Substitutions in a minibinder against the potassium transporter TrkA

The target was the potassium transporter TrkA from Bacillaceae.

Target sequence, possibly a single domain of the protein: MKTIVTDLPTIGKKITMVTSKNEKINLITHHTGKRDLYFSHDVDDDEADYAIELSAQDTRELGAQLLGASYQPGDTDQMKMVKGAMVLEWYTLTQNSVLVGKTLMESDIRAKTGAMVVAITRGENVIVSPSADEVLKTEDVLMVAGSRDNISSFEDWIKTQYINPNNRGV

Starting minibinder sequence: NKYERIFEEFKSEVANAKTKEELESILKEMVTNLRSAYRKIGVMEAETEEHKQIVEFYAKLSALFMEALDRYYREYLN

Structure prediction before any mutation:
């Protein structure tokens, strides 16, 4: 595969890839996180046969599927950056969270999601690198770090961590 | 811009921190700044110059925080 990167100063980057079958992919990576994909059957064609716009979330999901299916490790710095990038996310615990009253260890956040709580904001206090014994409290703001996959898992998992007052043993 | 100045101040403070207490205090200030920036990004009018600056600041400060946190673990929590 032949790859050419062109800077688009006000938009982002244009990445042109020519496949082993001499088909062309143009990817525009916007500074906003949006991606535009343009496909051409002929390398010499100045027009795309088809175009798709991807959100940042669409891009993450497509990228994960492409890498998961028969991908062999390569020397692409872009791949290393995506897999090595740490993402920070913020989550406020509410009183109906099943996590309130548990320690960080008991919460199972890292085991369930791979994400790590690196700080807790509690009122005007900040707890950096909280211990496994730190008890989670209502209105704690969790600072969570991990890969994009870890953070996505955390966001999906945490949405299910609520106390239902009418749920007795179900 | 002011975000670039704030970032460079944090970068210098991290580089010059000599004690656990100094680095911990700097880490706490970074958390506060990251939280503030994150909330502003969510409410601020998109596609303004300031919005672009604070998005870049958030990304850069996040990276510095993780680097400084890793150093904090290696130097003081082992």
């Amino acid at each position: 595969m032949k790859t050419i990167v062109t800077d688009l100063p006000t938009i982002g980057k244009k990445i042109t890839m020519v496949t082993s079958k001499n088909e062309k992919i143009n990817l525009i990576t916007h500074h906003t996180g949006k991606r535009d994909l343009y496909f051409s059957h002929d390398v010499d064609d100045d027009e795309a046969d088809y175009a798709i716009e991807l959100s940042a979330q669409d891009t993450r999901e497509l990228g994960a599927q492409l890498l998961g299916a028969s991908y062999q490790p390569g020397d692409t710095d872009q791949m290393k950056m995506v897999k090595g990038a740490m993402v920070l996310e913020w989550y406020t615990l509410t009183q109906n969270s099943v996590l309130v009253g548990k320690t960080l260890m008991e919460s199972d956040i890292r085991a369930k999601t791979g994400a790590m709580v690196v700080a807790i904001t509690r009122g005007e206090n900040v707890i950096v690198s909280p211990s496994a014994d730190e008890v989670l409290k209502t209105e704690d703001v969790l600072m969570v770090a991990g890969s994009r996959d870890n953070i996505s898992s955390f966001e999906d998992w945490i949405k299910t961590q609520y106390i239902n007052p009418n749920n007795r043993g179900v | 811009n002011k975000y670039e100045r704030i970032f460079e101040e944090f970068k210098s403070e991290v580089a010059n921190a000599k004690t656990k207490e100094e680095l911990e205090s700097i880490l706490k200030e970074m958390v506060t700044n990251l939280r503030s920036a994150y909330r502003k990004i969510g409410v601020m009018e998109a596609e303004t110059e300031e919005h672009k600056q604070i998005v870049e600041f958030y990304a850069k400060l996040s990276a510095l925080f993780m680097e400084a946190l890793d150093r904090y673990y290696r130097e003081y929590l082992n």

All structures and changes in binding described here were predicted by computation, and none was measured.

The first variant carried Y58T and was compared with the starting design, which served as the reference, meaning the best design so far. Y58, on binder helix 3, formed a hydrogen bond to target W90. The substitution was predicted to weaken the interaction. Threonine made no lasting contact, the binder shifted, and its V31 came away from W90. The short side chain probably could not reach as far as tyrosine, despite also carrying a hydroxyl.

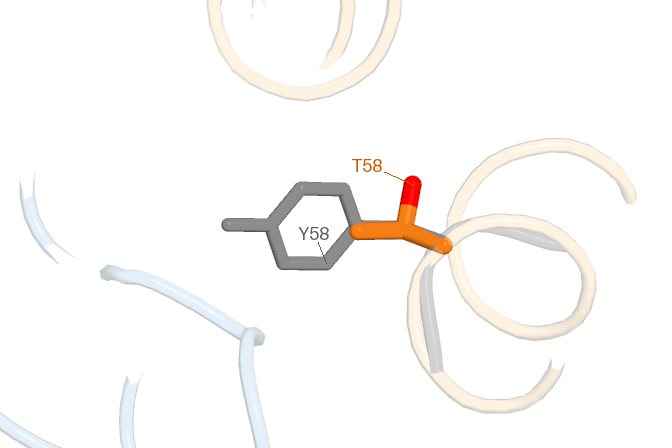
Y58T, with the old binder overlaid on the new pose, the old side chain gray and the new one orange; target residues, blue in close-ups, are too distant to appear. Dashes in these pictures mark polar contacts in a single prediction; a bond that most other predictions lack is treated as absent in the text.

Y72L replaced a helix 3 tyrosine that rested against S129 in a target loop. Benchmarked against the reference, the variant ranked about equally for predicted binding, and Y72 stayed. Leucine only grazed S129 in a shifted pose, which suggested that close packing by the ring contributed little.

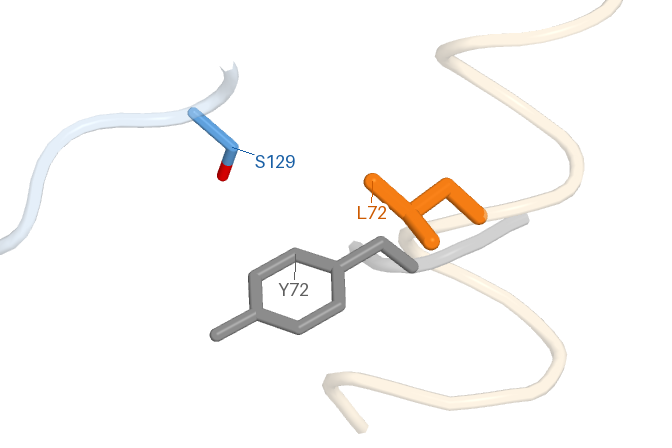
Y72L beside target S129.

On binder helix 2, K28M changed a lysine that lay against target V126 and V128. Predicted affinity was similar to that of the reference, so K28 was retained. Methionine touched the same valines. These contacts probably relied on the hydrocarbon stretch of lysine, which methionine can mimic, more than on its charge.

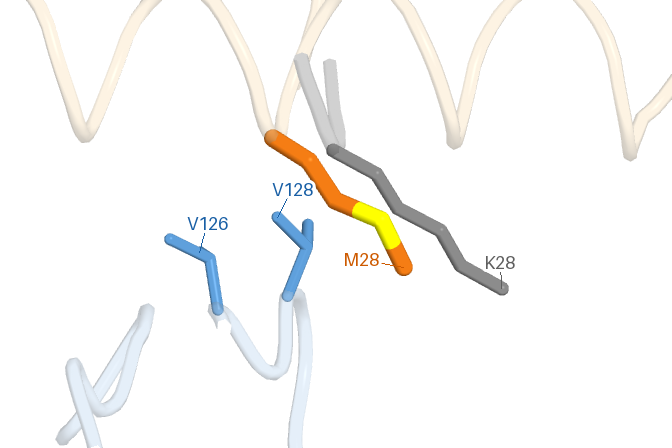
K28M with target V126 and V128.

Y58L put leucine in place of the tyrosine that hydrogen-bonded to target W90. This weakened the modelled interaction and was dropped. Leucine scarcely reached W90, and as the pose moved, binder V31 lost contact with W90 and binder M66 with target L88. Neither a small polar residue nor an aliphatic one had replaced Y58, suggesting that its reach and hydrogen bond helped position the binder.

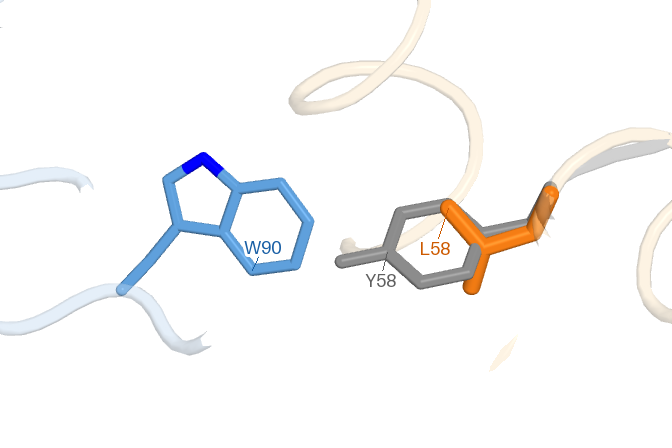
Y58L near target W90, with the old binder overlaid on the new pose.

V31N altered a helix 2 valine nestled among W90, A119, V126 and M143 on the target's strands. Against the reference, the variant ranked far lower for predicted binding. It could not be placed reliably on the target, so its contacts were unknown. Asparagine is close to valine in size, but burying its amide among largely nonpolar groups would probably cost hydrogen bonds to water with little in return.

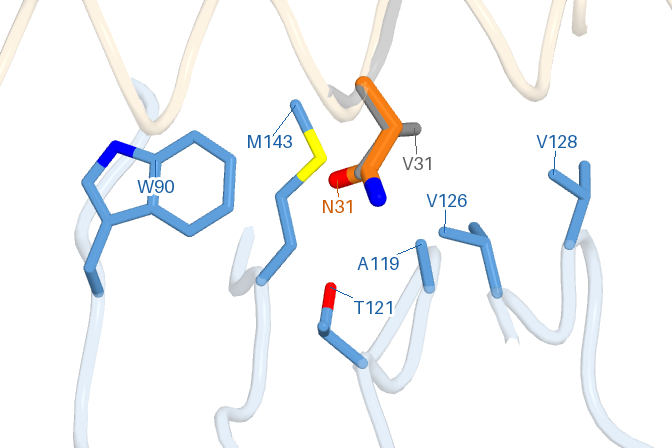
V31N overlaid on the earlier design's pose, with target W90, A119, T121, V126, V128 and M143.

One turn along the helix, L34F enlarged a leucine that leaned on target W90. Computed affinity was far lower than for the reference, and no dependable bound arrangement emerged. Although both residues are hydrophobic, the rigid phenyl ring may have been too bulky for the space beside W90.

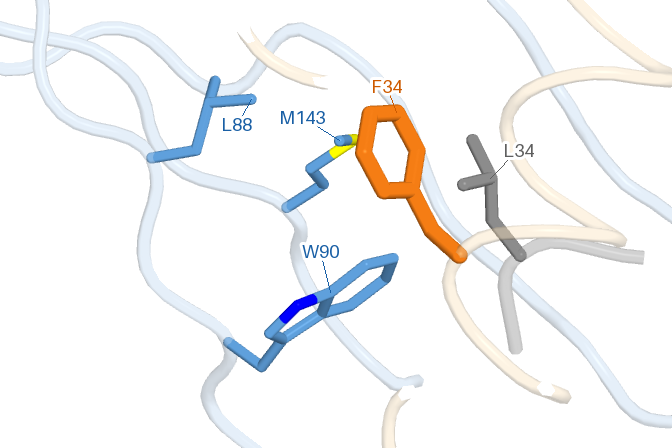
L34F with target L88, W90 and M143.

L27K introduced a charge on helix 2 where leucine touched target V128. The substitution weakened the predicted interaction, and L27 stayed. Lysine still met V128 and added a hydrogen bond to target S129, but binder Y73 lost both its hydrogen bond and its packing there. The new bond apparently displaced an existing one while bringing a charge close to a nonpolar surface.

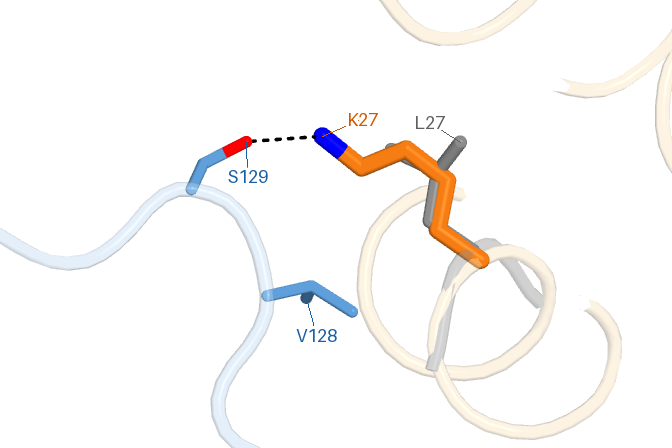
L27K with target V128 and S129, the old binder overlaid on the new pose.

V31F placed an aromatic ring where valine contacted target W90, A119, V126 and M143. Set against the reference, it ranked far lower for modelled binding and gave no trustworthy pose. Crowding was the likely cause. Together with V31N, this suggested that the site needed a side chain both small and nonpolar.

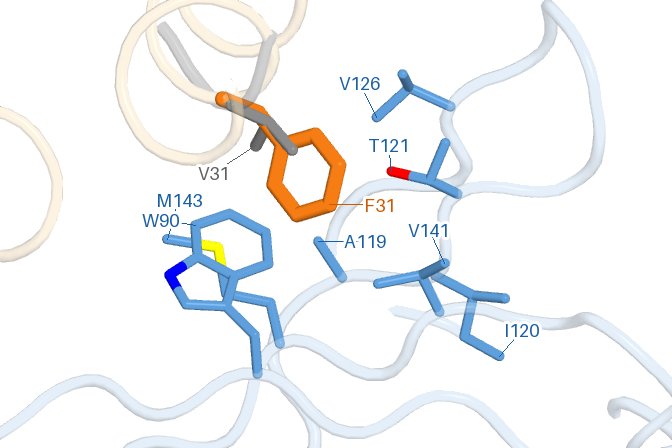
V31F overlaid on the earlier design's pose, with target W90, A119, I120, T121, V126, V141 and M143.

G42K replaced a helix 2 glycine that had no consistent contact with the target. Predicted affinity was higher, and this variant became the reference. The pose shifted, but lysine made no consistent contact either, so the contacts did not explain the gain. Lysine favors a helix more than glycine does and may have steadied the binder.

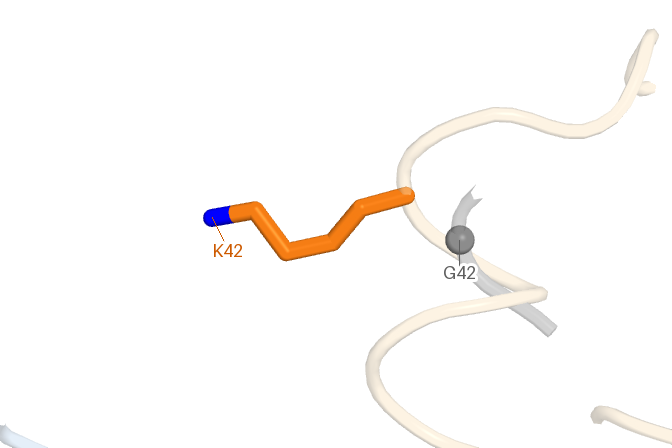
G42K, with no target residue near enough to be drawn.

With K42 in place, E24L changed a helix 2 glutamate that did not steadily engage the target. The substitution left the predicted interaction about as strong as before and was not kept. Leucine reached target V128, while binder K28 lost its contact with that valine. The new packing seemed to be an exchange with no net benefit.

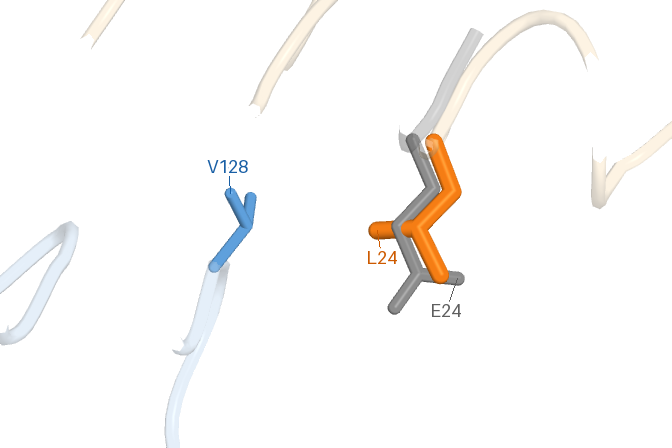
E24L beside target V128.

R35L replaced a helix 2 arginine lying against target W90 and V141. Compared with the reference, the variant ranked higher for predicted binding, and L35 was carried forward with K42. Leucine preserved those contacts and added target T121, and in the adjusted pose binder Y38 and Y58 both met M79 on a target helix. A compact, uncharged side chain probably suited this largely nonpolar patch and let the neighboring residues settle more closely.

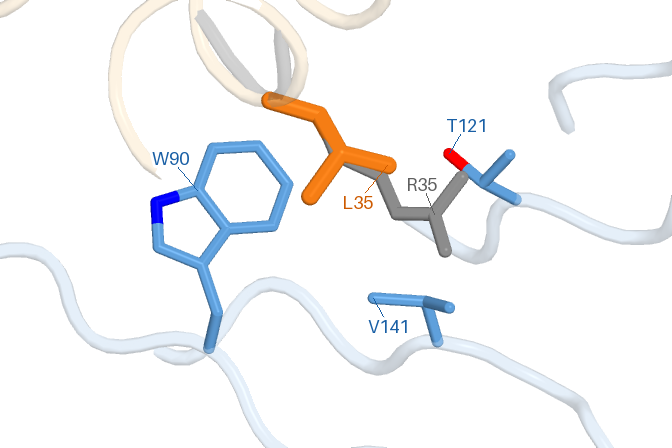
R35L with target W90, T121 and V141, the old binder overlaid on the new pose.

Y38K changed the helix 2 tyrosine that now touched target M79 and W90. Expected affinity was similar to that of the new reference, and Y38 remained. Lysine stayed against W90 and formed a salt bridge with target E89, but the binder moved, and neither K38 nor its Y58 contacted M79. The charge pair may have roughly offset the lost packing.

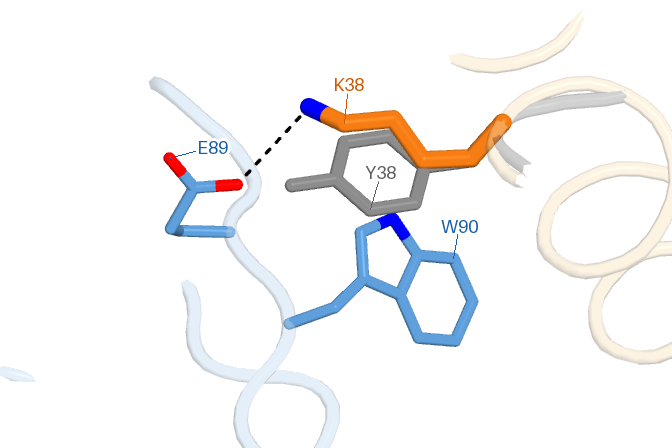
Y38K with target E89 and W90, the old binder overlaid on the new pose.

L35M exchanged the leucine contacting target W90, T121 and V141 for methionine. This weakened the computed interaction, so L35 was retained. Methionine touched the same residues, yet the pose changed and binder Y38 and Y58 both parted from target M79. Since arginine and methionine are both long and flexible, leucine's advantage probably came from its shorter, branched shape as well as its nonpolar character.

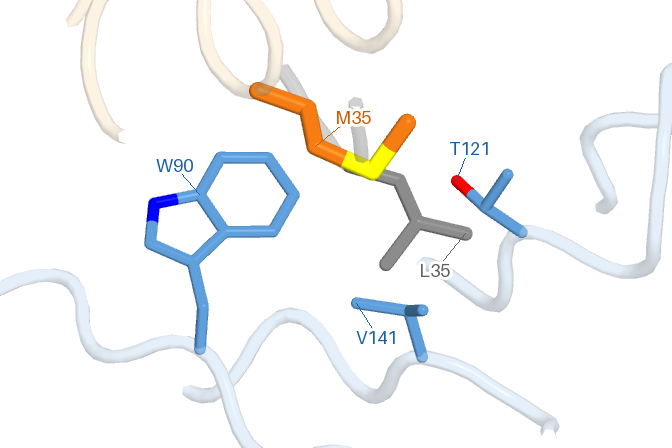
L35M with target W90, T121 and V141.

On helix 3, S62M lengthened a serine that only brushed target L88. Benchmarked against the reference, the variant ranked lower for predicted binding and was set aside. Methionine packed against target L88 and M143, but the binder shifted, separating its Y38 and Y58 from target M79 and its M66 from target A145. The larger side chain may have acted as a wedge, gaining local contact at the expense of the wider fit.

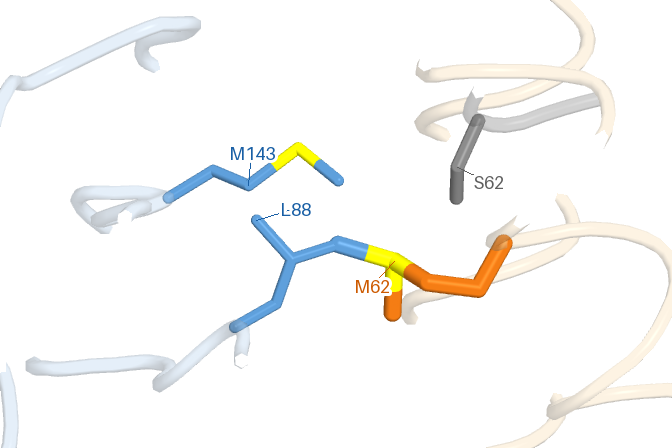
S62M with target L88 and M143.

Y73F removed the hydroxyl from a helix 3 tyrosine that both rested on and hydrogen-bonded to target S129. The substitution left predicted binding essentially unchanged and was not adopted. Phenylalanine kept the packing without the bond, and binder Y58 lost touch with target M79. The hydrogen bond, as tyrosine made it, seemed to be worth little.

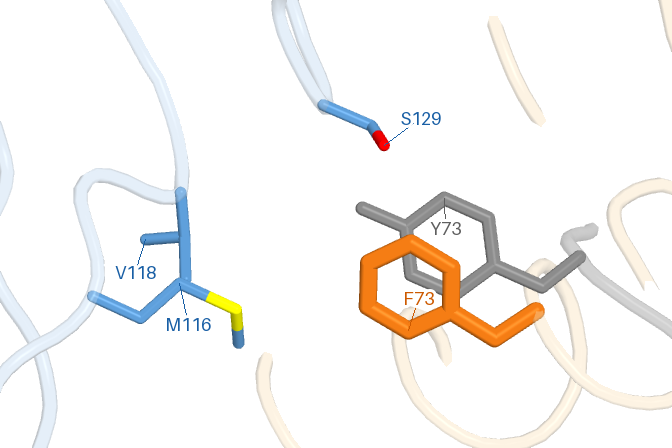
Y73F with target M116, V118 and S129.

Y73Q replaced the same tyrosine, with its packing and hydrogen bond at target S129, by glutamine. This variant ranked higher than the reference for predicted binding, and Q73 joined K42 and L35. Glutamine kept a hydrogen bond to S129 without the packing, and the pose shifted. Because removing the hydroxyl had mattered little, the mere presence of a bond could not explain the gain. A slimmer, flexible side chain may have allowed better bond geometry or an easier fit beside the loop.

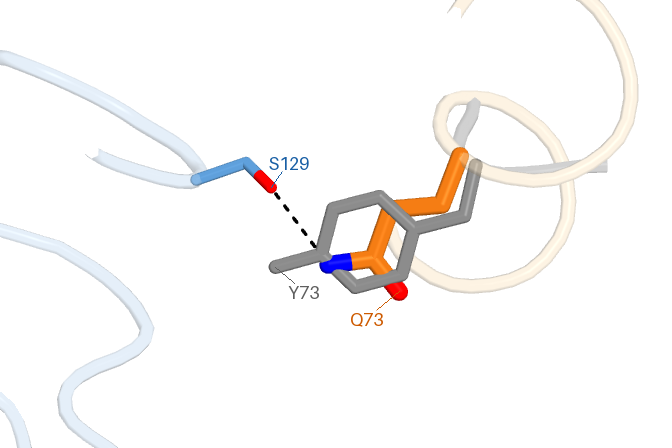
Y73Q with target S129, the old binder overlaid on the new pose.

Y72Q made the same substitution at the neighboring tyrosine, which by now only skimmed target S129. It weakened the modelled interaction, and Y72 was kept. In a shifted pose, glutamine made only glancing contact with target V128 and S129, which offered little explanation. Leucine had been tolerated here in an earlier reference, so hydrophobic bulk may have helped support the binder's own structure.

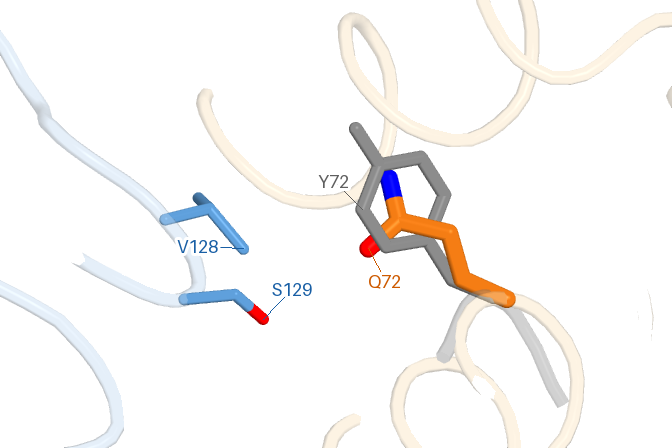
Y72Q with target V128 and S129, the old binder overlaid on the new pose.

The best design overall combined R35L, G42K and Y73Q. It ranked far above the starting design for predicted binding, and its interface was modelled with confidence.

Final minibinder sequence: NKYERIFEEFKSEVANAKTKEELESILKEMVTNLLSAYRKIKVMEAETEEHKQIVEFYAKLSALFMEALDRYQREYLN

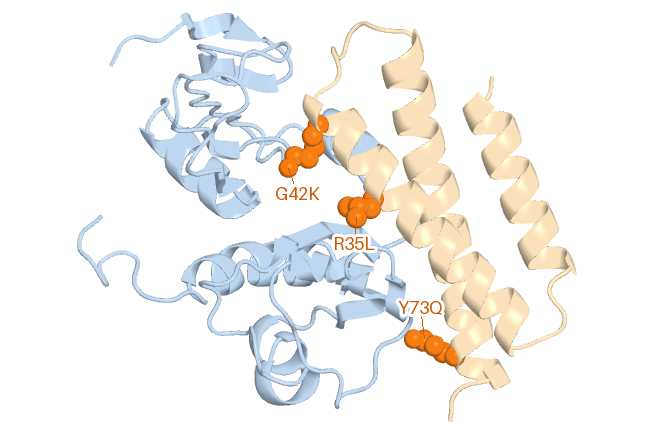
The final complex, with the target pale blue, the binder pale orange and the side chains changed by R35L, G42K and Y73Q as orange spheres.

Taken together, the predictions favored a binder that covered the target's strands around W90 with closely fitted nonpolar side chains. On binder helix 2, this meant a small valine at 31, leucine at 34 against target W90, leucine at 35 against target W90, T121 and V141, and leucine at 27 against target V128. On helix 3, they favored tyrosine at 58 for reaching target W90 and glutamine at 73 for bonding to target S129. Binder V55, F65, M66 and L69 also lay in the final interface, meeting target Q78, M143, L88, A145 and V118 among them, although these positions were never varied.

With little or no direct contact, lysine was preferred to glycine at binder position 42, and tyrosine to glutamine at 72. Binder positions 24, 28 and 38 tolerated the alternatives tried. The predictions disfavored a polar residue at 31, aromatic bulk at 31 or 34, lysine at 27, long flexible side chains at 35 or 62, and shorter replacements for Y58. Added contacts brought no predicted benefit when they displaced existing ones elsewhere in the interface.